Researcher: How can a small protein grip a surface where acidic side chains, which are costly to bury without partners, lie among aromatic and aliphatic ones? That is the problem on our target, the [ribosomal protein bS18]-alanine N-acetyltransferase from Lactobacillales.

The target sequence is: MIVTKENYEPLELAGKLYEVAEKSYLHGSPWNQKQFQEDLVNPYSQYLIWLEETKIIGFIAFHQIFDEIEVMHVVVLPAYQGGKIGYALFLQLNQQAKKAEIRQIFLEVRQSNKVARHLYEKSGFEVIGERENYYQNPVEKAILMVKKR

The starting minibinder, of 66 residues, is: MTPKQKRISKAISEFRDILYLTGDEELLKKAIEEQREKAKGDPEHEAILRIMEFLFKNRDKLYAAQ

Co-folded model of the target and the binder:
Amino acid sequence: MIVTKENYEPLELAGKLYEVAEKSYLHGSPWNQKQFQEDLVNPYSQYLIWLEETKIIGFIAFHQIFDEIEVMHVVVLPAYQGGKIGYALFLQLNQQAKKAEIRQIFLEVRQSNKVARHLYEKSGFEVIGERENYYQNPVEKAILMVKKR
Amino acid sequence: MTPKQKRISKAISEFRDILYLTGDEELLKKAIEEQREKAKGDPEHEAILRIMEFLFKNRDKLYAAQ
């Protein structure tokens, strides 16, 4: 079941999202709990949250500003990784983007994250650039990708 | 889009271009300051300012993308 941030109090959700991200990213969550809380109260920030009962299994965090979307997180708990939940969340994002007449969806991803890059390519994203030393701990190049509608 | 929405869309688009293509810190700061002037008393511009500041302060921090 997919829900949105409006189902939660921001402080409560920030803690839950941080815990999921901390367990799911190879190098731990890129955002701390305070950063999630700050993002959650922004009216341009949106979240698609995959629930099983009351447990958050994965989420997409994104900024939707009129006709553009920038994806900030695509996260699925390790035990549920295998592309099903990630693909389902991304299909929901794409459906919302179509309804909102989004012109493009934009994201960054670590060069080494081949699983995520494959998911994005399969979803119609194309590489448009790179940025040296963008990511830290470890230092790594970002691959910039866009899906145009 | 309204003229205001077009200006906001252009501002964030230009900010992202600077952030991702050059990383020019002075241009990023200039864009934030320009947005700060527009945000005085305006919730939509304020929300965009918060996004720009968030992206700027976190541009060099750890990102562990999936």
């Amino acid at each position: 079941m997919i829900v949105t941030k409006e189902n939660y109090e921001p402080l409560e959700l920030a803690g839950k999202l941080y815990e999921v991200a901390e367990k799911s990213y190879l190098h731990g969550s890129p955002w701390n709990q305070k950063q999630f809380q700050e993002d959650l109260v922004n009216p341009y920030s949106q979240y698609l949250i995959w629930l099983e009962e009351t447990k958050i299994i994965g989420f997409i965090a994104f900024h939707q500003i009129f006709d553009e979307i920038e994806v900030m997180h695509v996260v699925v708990l390790p035990a549920y990784q295998g592309g099903k939940i990630g693909y389902a969340l991304f299909l929901q994002l794409n459906q919302q983007a179509k309804k909102a007449e989004i012109r493009q969806i934009f994201l960054e991803v670590r060069q080494s994250n081949k699983v995520a890059r494959h998911l994005y390519e399969k979803s119609g994203f194309e590489v448009i650039g790179e940025r040296e030393n963008y990511y830290q701990n470890p230092v790594e190049k970002a691959i910039l990708m866009v899906k145009k509608r | 889009m309204t003229p205001k929405q077009k200006r906001i869309s252009k501002a964030i688009s230009e900010f992202r271009d600077i952030l991702y293509l050059t990383g020019d810190e002075e241009l990023l700061k200039k864009a934030i300051e320009e947005q700060r002037e527009k945000a005085k008393g305006d919730p939509e511009h304020e929300a965009i300012l918060r996004i720009m500041e968030f992206l700027f302060k976190n541009r060099d921090k750890l990102y562990a993308a999936q």

Modeller: Every structure and outcome here is computed by prediction, and none is measured.

Researcher: The first round changes binder Thr22 to Ser, in helix 1. Is that likely to harm binding?

Modeller: No, it is predicted to help, and it is kept. Ser22 brushes target Arg131, whereas threonine has no steady partner. Elsewhere, binder Arg16, Glu44 and Ile48 gain contacts with target Phe106, Tyr44 and Phe66, respectively, so the binder may sit better overall.

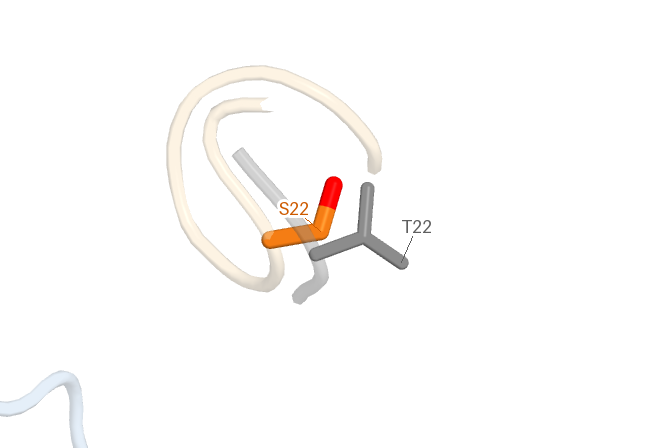
Thr22 to Ser, with the old side chain gray and the new orange; target residues, blue in these close-ups, are too distant to appear here. In every panel, a dashed line is a polar contact in that particular model; the text follows the consensus of the predictions, so the two can differ.

Researcher: Does Tyr63 to Gly, in the binder's tail, give a better binder than the best design so far?

Modeller: No, a poorer one is predicted. Tyrosine lies against target Pro30, Arg110 and Tyr135 and hydrogen-bonds to Arg110. Glycine only skims the surface, and in this design nothing appears to compensate.

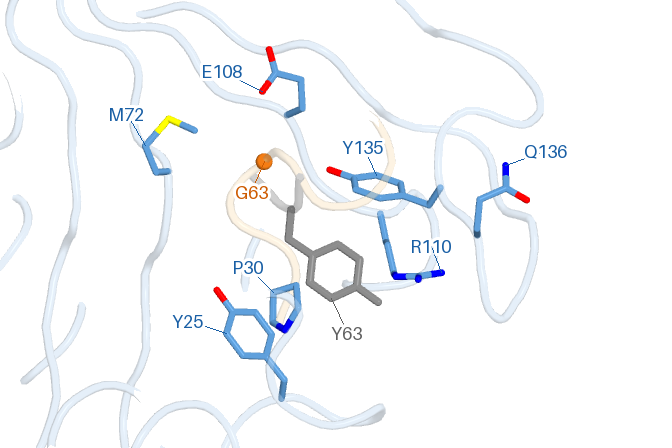
Tyr63 to Gly, near target Pro30, Arg110 and Tyr135.

Researcher: Does the binder gain or lose affinity with Ala47 to Asn, in helix 3, plus Tyr63 to Met?

Modeller: It loses a great deal of predicted affinity. Asn47 keeps alanine's contacts with target Asn42, Pro43 and Tyr44. Met63 still meets target Pro30 and Tyr135 but loses Arg110, and binder Glu44 and Ile48 let go of target Phe66. Neither change can be blamed alone.

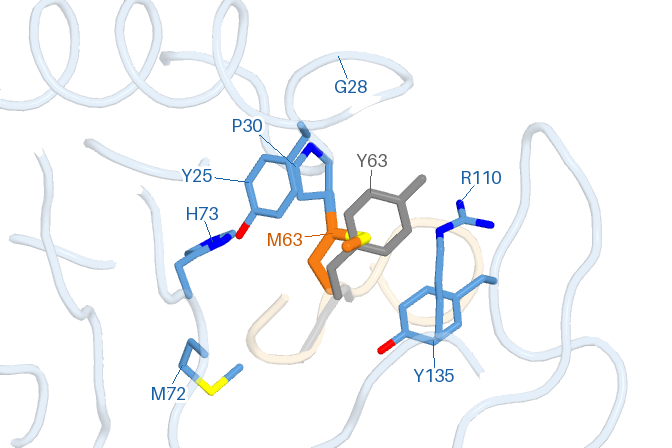
Tyr63 to Met, near target Tyr25, Pro30, Arg110 and Tyr135.

Researcher: Would changing binder Ser22 to Asp, Phe54 to Ser and Ala65 to His leave binding unaffected?

Modeller: No, predicted binding drops sharply, and the binder cannot be placed reliably. Phe54, in helix 3, normally rests on target Trp31, Gln35, Glu38 and Asp39, while Ser22 and the tail's Ala65 make only glancing contact. Losing the ring is a plausible cause, but it is not isolated.

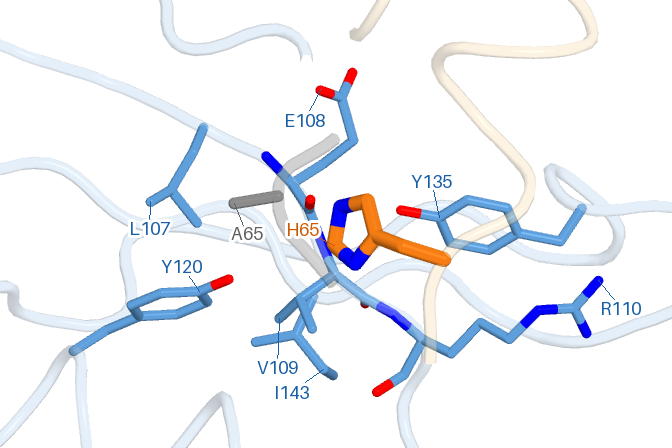
Ala65 to His, laid onto the earlier design's pose, near target Glu108, Val109 and Tyr120.

Researcher: Judge Ser9 to Phe with Ser13 to Arg, in the binder's first helix: does binding drop?

Modeller: Yes, steeply in the prediction, leaving no trustworthy pose. Ser9 sits against target Phe66, and Ser13 has no steady partner. The bulkier pair may crowd this face, though there are no new contacts to confirm that.

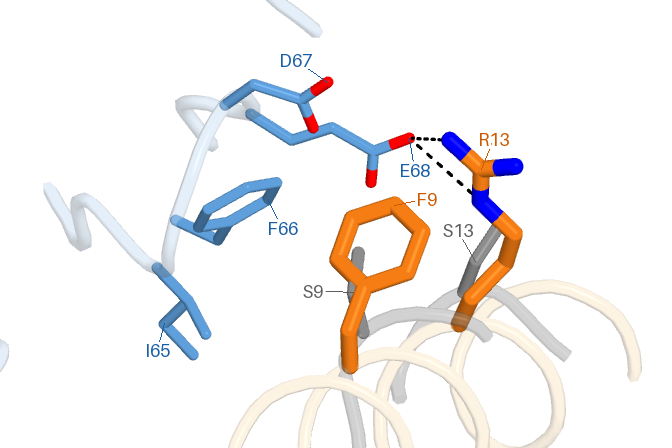
Ser9 to Phe and Ser13 to Arg, near target Ile65, Phe66, Asp67 and Glu68.

Researcher: Does binder Lys57 to Arg, in helix 3, weaken or strengthen binding?

Modeller: It strengthens predicted binding and is carried forward. Either residue forms a salt bridge with target Glu38. Binder Arg59 and Leu62 gain backbone hydrogen bonds to target Tyr134 and Tyr135, and binder Lys61 meets target Pro30, although binder Asn58 loses packing against target Gln35. The benefit may therefore be indirect.

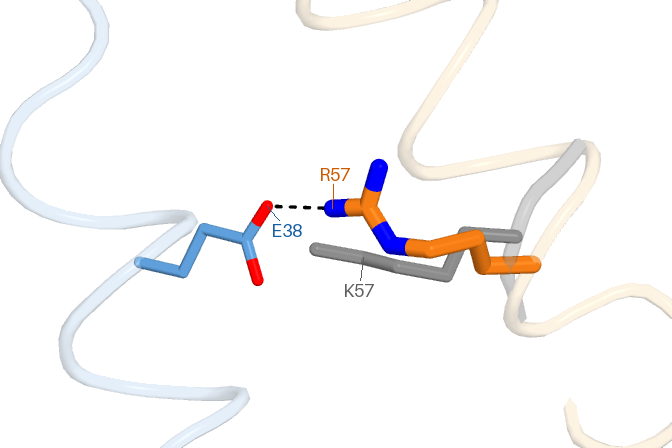
Lys57 to Arg, beside target Glu38.

Researcher: With Arg57 in the binder, is Tyr63 to Gly likely to be harmful?

Modeller: No, it is predicted to be neutral, and tyrosine stays. Packing against target Tyr25, Pro30 and Tyr135 gives way to faint contacts, and the two new backbone bonds disappear. The ring's value seems to depend on the surrounding design; the contacts don't explain why.

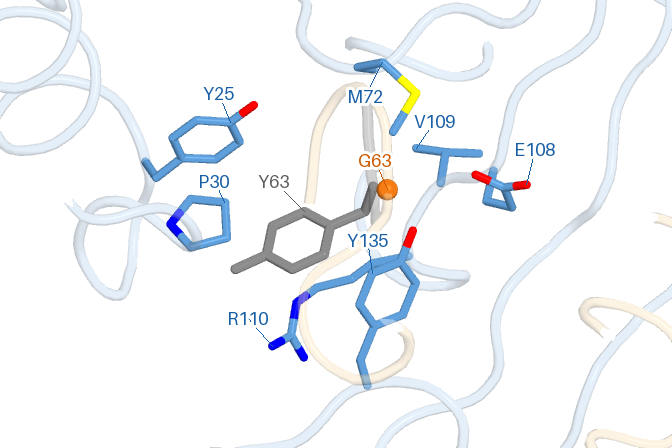
Tyr63 to Gly, near target Tyr25, Pro30 and Tyr135.

Researcher: Is the binder better with Ile12 to Tyr and Tyr20 to Arg, both in helix 1?

Modeller: Yes, it is predicted to be better, and both are kept. Ile12 only grazes target Ile65, whereas Tyr12 packs there and hydrogen-bonds to target Glu70. Arg20 replaces tyrosine's hydrogen bonds to target Glu70 and Glu108 with salt bridges, while binder Arg16 loses its bridge to Glu70. A hydroxyl and a positive charge plausibly suit this acidic patch, but their shares are unknown.

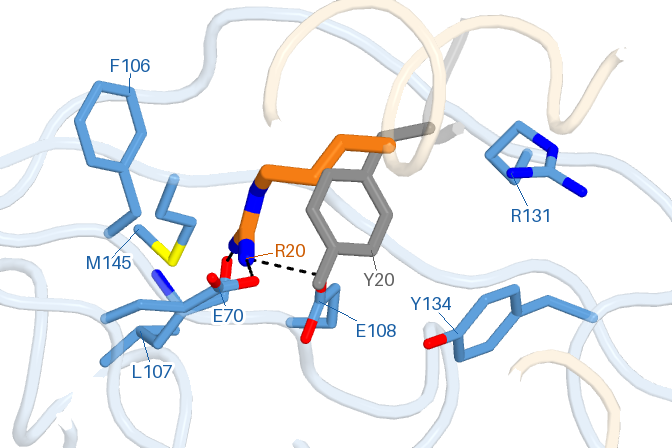
Tyr20 to Arg, near target Glu70, Glu108, Arg131 and Tyr134.

Researcher: Does the binder gain or lose affinity with Gln5 to Met, Arg16 to Ala and Gln66 to Met?

Modeller: It loses predicted affinity. In helix 1, Met5 preserves the contact with target Phe66, but Ala16 gives up the salt bridge to target Glu68 and packing against Phe106. At the binder's end, Met66 loosens contact with target Tyr25 and loses a backbone bond to Asn113. Either site could be responsible.

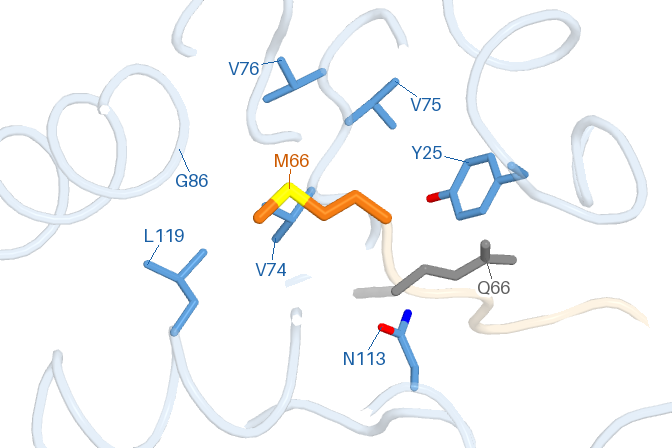
Gln66 to Met, near target Tyr25, Val74 and Asn113.

Researcher: Is it true that binder Ala11 to Gly, in helix 1, leaves binding unaffected?

Modeller: No, computed binding falls. Neither residue has a steady target contact, yet binder Arg20 loses its bridge to target Glu108, and binder Leu55 leaves target His63. Glycine favors helices less than alanine does, so it may loosen the support for the contacting residues.

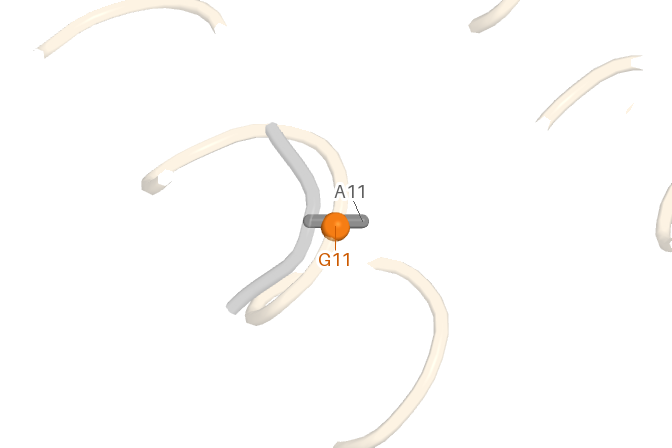
Ala11 to Gly, with no target residue near enough to draw.

Researcher: Take binder Glu46 to Gln, in helix 3, with Tyr63 to Gly. Does binding drop?

Modeller: No, it is predicted to hold steady, and the pair is not adopted. Position 46 has no steady partner either way. Glycine gives up packing against target Pro30 and Tyr135, perhaps offset by new backbone bonds from binder Ala64 and Gln66 to target Tyr25 and Tyr120.

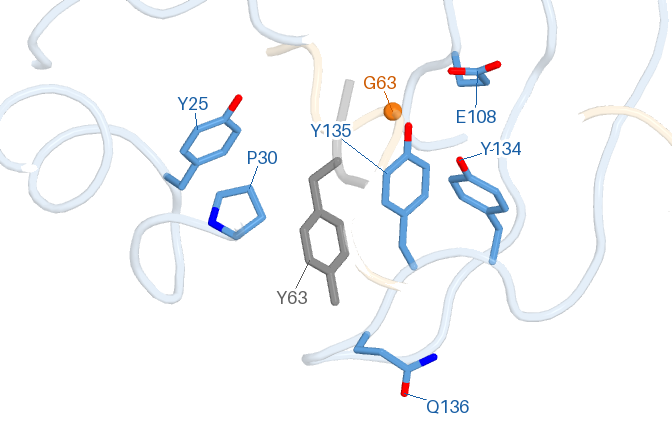
Tyr63 to Gly, near target Tyr25, Pro30, Tyr134 and Tyr135.

Researcher: Do binder Arg7 to Glu, Arg50 to Gln and Tyr63 to Gly together weaken or strengthen binding?

Modeller: They strengthen modelled binding, and all three are kept. Position 7, in helix 1, still lacks a steady partner, and position 50, in helix 3, still grazes target Asn42. Gly63 touches more lightly than tyrosine, but binder Ala64 now engages target Tyr25 and Tyr135, and binder Arg20 hydrogen-bonds to target Tyr134. The altered charge or a resettled tail might contribute; no single change earns the credit.

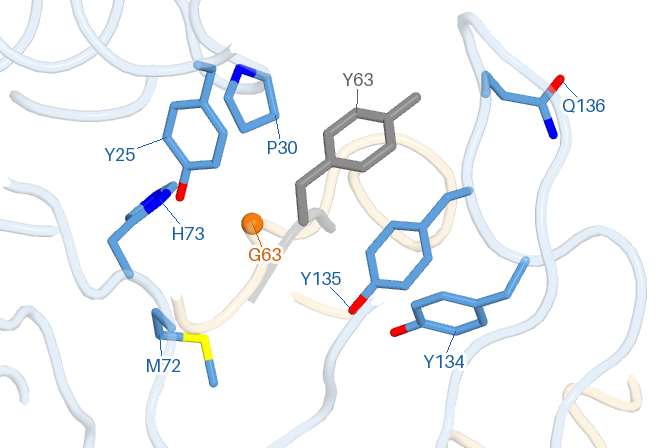
Tyr63 to Gly, near target Tyr25, Pro30, Met72, His73 and Tyr135.

Researcher: Are Met1 to Tyr and Gly23 to Trp, both outside the binder's helices, likely to be harmful?

Modeller: Yes, harm is predicted. Tyr1 keeps the contact with target Phe66 and bonds to the backbone of Asp67. Trp23 lies against target Arg131 and Tyr134, where glycine only brushes Arg131. However, binder Arg20 loses packing against target Glu108 and its bond to Tyr134, and binder Ile51 leaves target Tyr44. The added contacts may displace more useful ones.

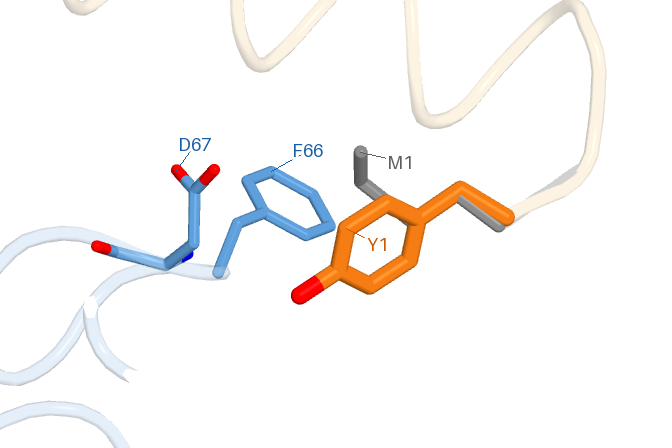
Met1 to Tyr, beside target Phe66 and Asp67.

Researcher: Is the binder better with Tyr12 to Gly, Arg16 to Leu and Phe54 to Tyr?

Modeller: No, it is predicted to be far poorer, with no dependable pose. The changes remove the groups that bond to target Glu70 and Glu68, put glycine in a helix, and add a hydroxyl to the ring lying against target Trp31. Any of these could matter.

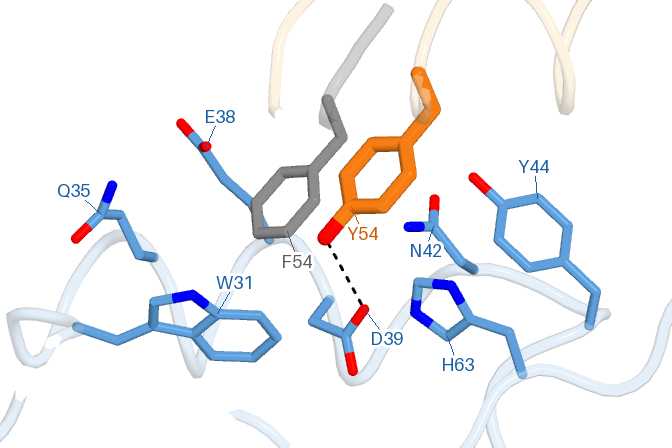
Phe54 to Tyr, near target Trp31, Gln35, Glu38 and Asp39.

Researcher: Does binder Gln66 to Ser gain or lose affinity against the best design so far?

Modeller: Neither; predicted affinity is conserved, and glutamine stays. Both touch target Tyr25 and pair backbone to backbone with Val74. Serine adds hydrogen bonds to target Val76 and Gln81, while binder Ala65 loses packing against target Val74, so the effects may cancel.

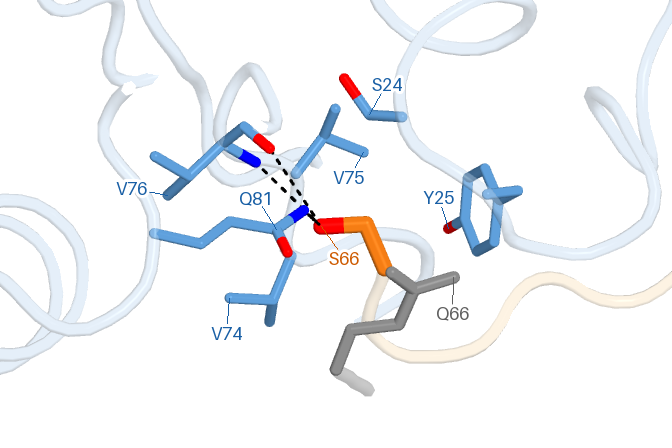
Gln66 to Ser, with the old binder laid onto the new pose, near target Tyr25, Val74, Val76 and Gln81.

Researcher: Would binder Arg20 to Glu with Phe54 to Pro leave binding unaffected?

Modeller: No, a large drop is predicted. Glu20 puts negative charge beside target Glu70 and Glu108, where arginine forms salt bridges. Pro54 loses the ring's contacts around target Trp31 and may distort helix 3, where binder Arg57 loses its bridge to target Glu38. Both changes are plausible causes.

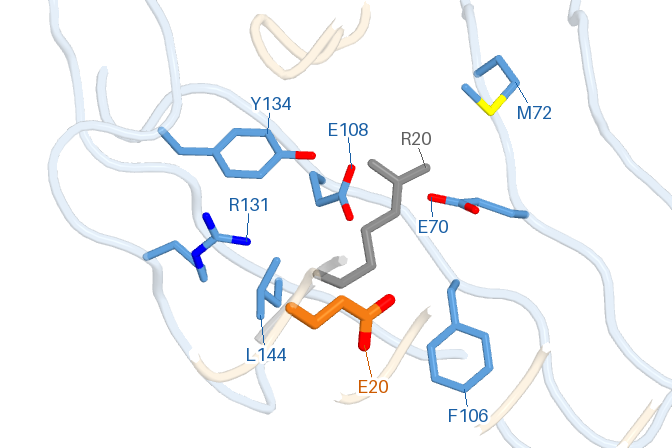
Arg20 to Glu, near target Glu70, Glu108 and Arg131.

Researcher: Judge Lys61 to Ser with Ala64 to Pro, in the binder's tail: does binding drop?

Modeller: No, computed binding holds steady, and neither is adopted. Position 61 keeps its backbone bond to target Trp31, and position 64 its bond to target Tyr25 and packing against Tyr135. Proline adds packing against Tyr25. Relying on the backbone may make these positions tolerant.

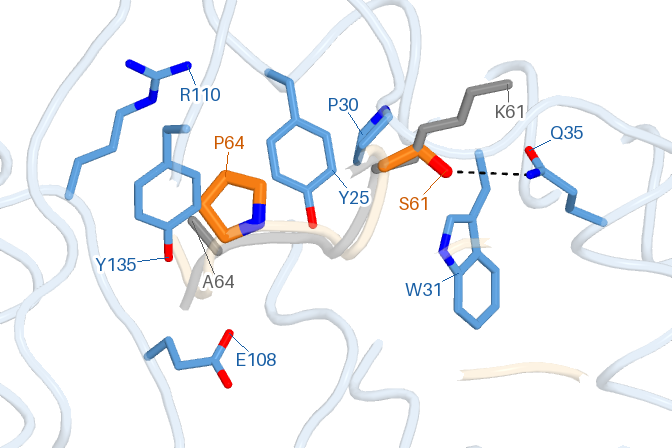
Lys61 to Ser and Ala64 to Pro, near target Tyr25, Trp31 and Tyr135.

Researcher: Which design is best overall?

Modeller: The binder combining Arg7 to Glu, Ile12 to Tyr, Tyr20 to Arg, Thr22 to Ser, Arg50 to Gln, Lys57 to Arg and Tyr63 to Gly. It is predicted to bind far better than the start, with a confidently modelled interface.

Its sequence is: MTPKQKEISKAYSEFRDILRLSGDEELLKKAIEEQREKAKGDPEHEAILQIMEFLFRNRDKLGAAQ

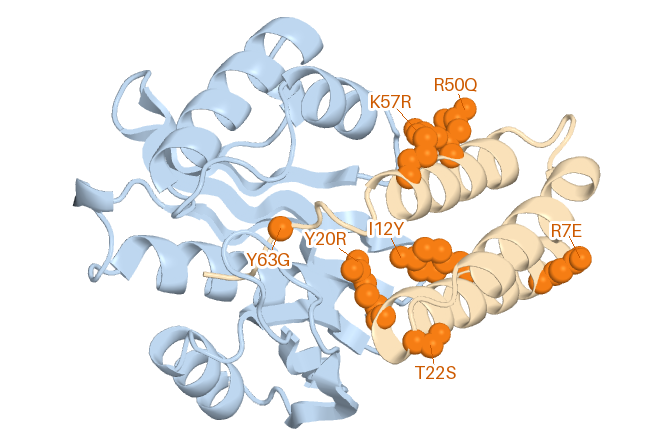
The whole final complex, with the target pale blue, the binder pale orange and side chains that differ from the start as orange spheres.

Researcher: What does this target want from a binder?

Modeller: The predictions favor positive charges and hydrogen-bond donors facing target Glu68, Glu70 and Glu108, supplied by binder Tyr12, Ser13, Arg16 and Arg20. They favor nonpolar packing from binder Ile8, Ile48 and Ile51 around target Tyr44, Ile65 and Phe66. Binder Phe54 covers target Trp31, and arginine is preferred to lysine at binder position 57, opposite target Glu38. The tail holds on largely through its backbone, and the value of a ring at binder position 63 depends on context.

They disfavor glycine at binder position 11. On the less certain evidence of combined changes, they also disfavor an acid at 20, losing Arg16, replacing Phe54, and adding bulk at 9 and 13 or at 1 and 23.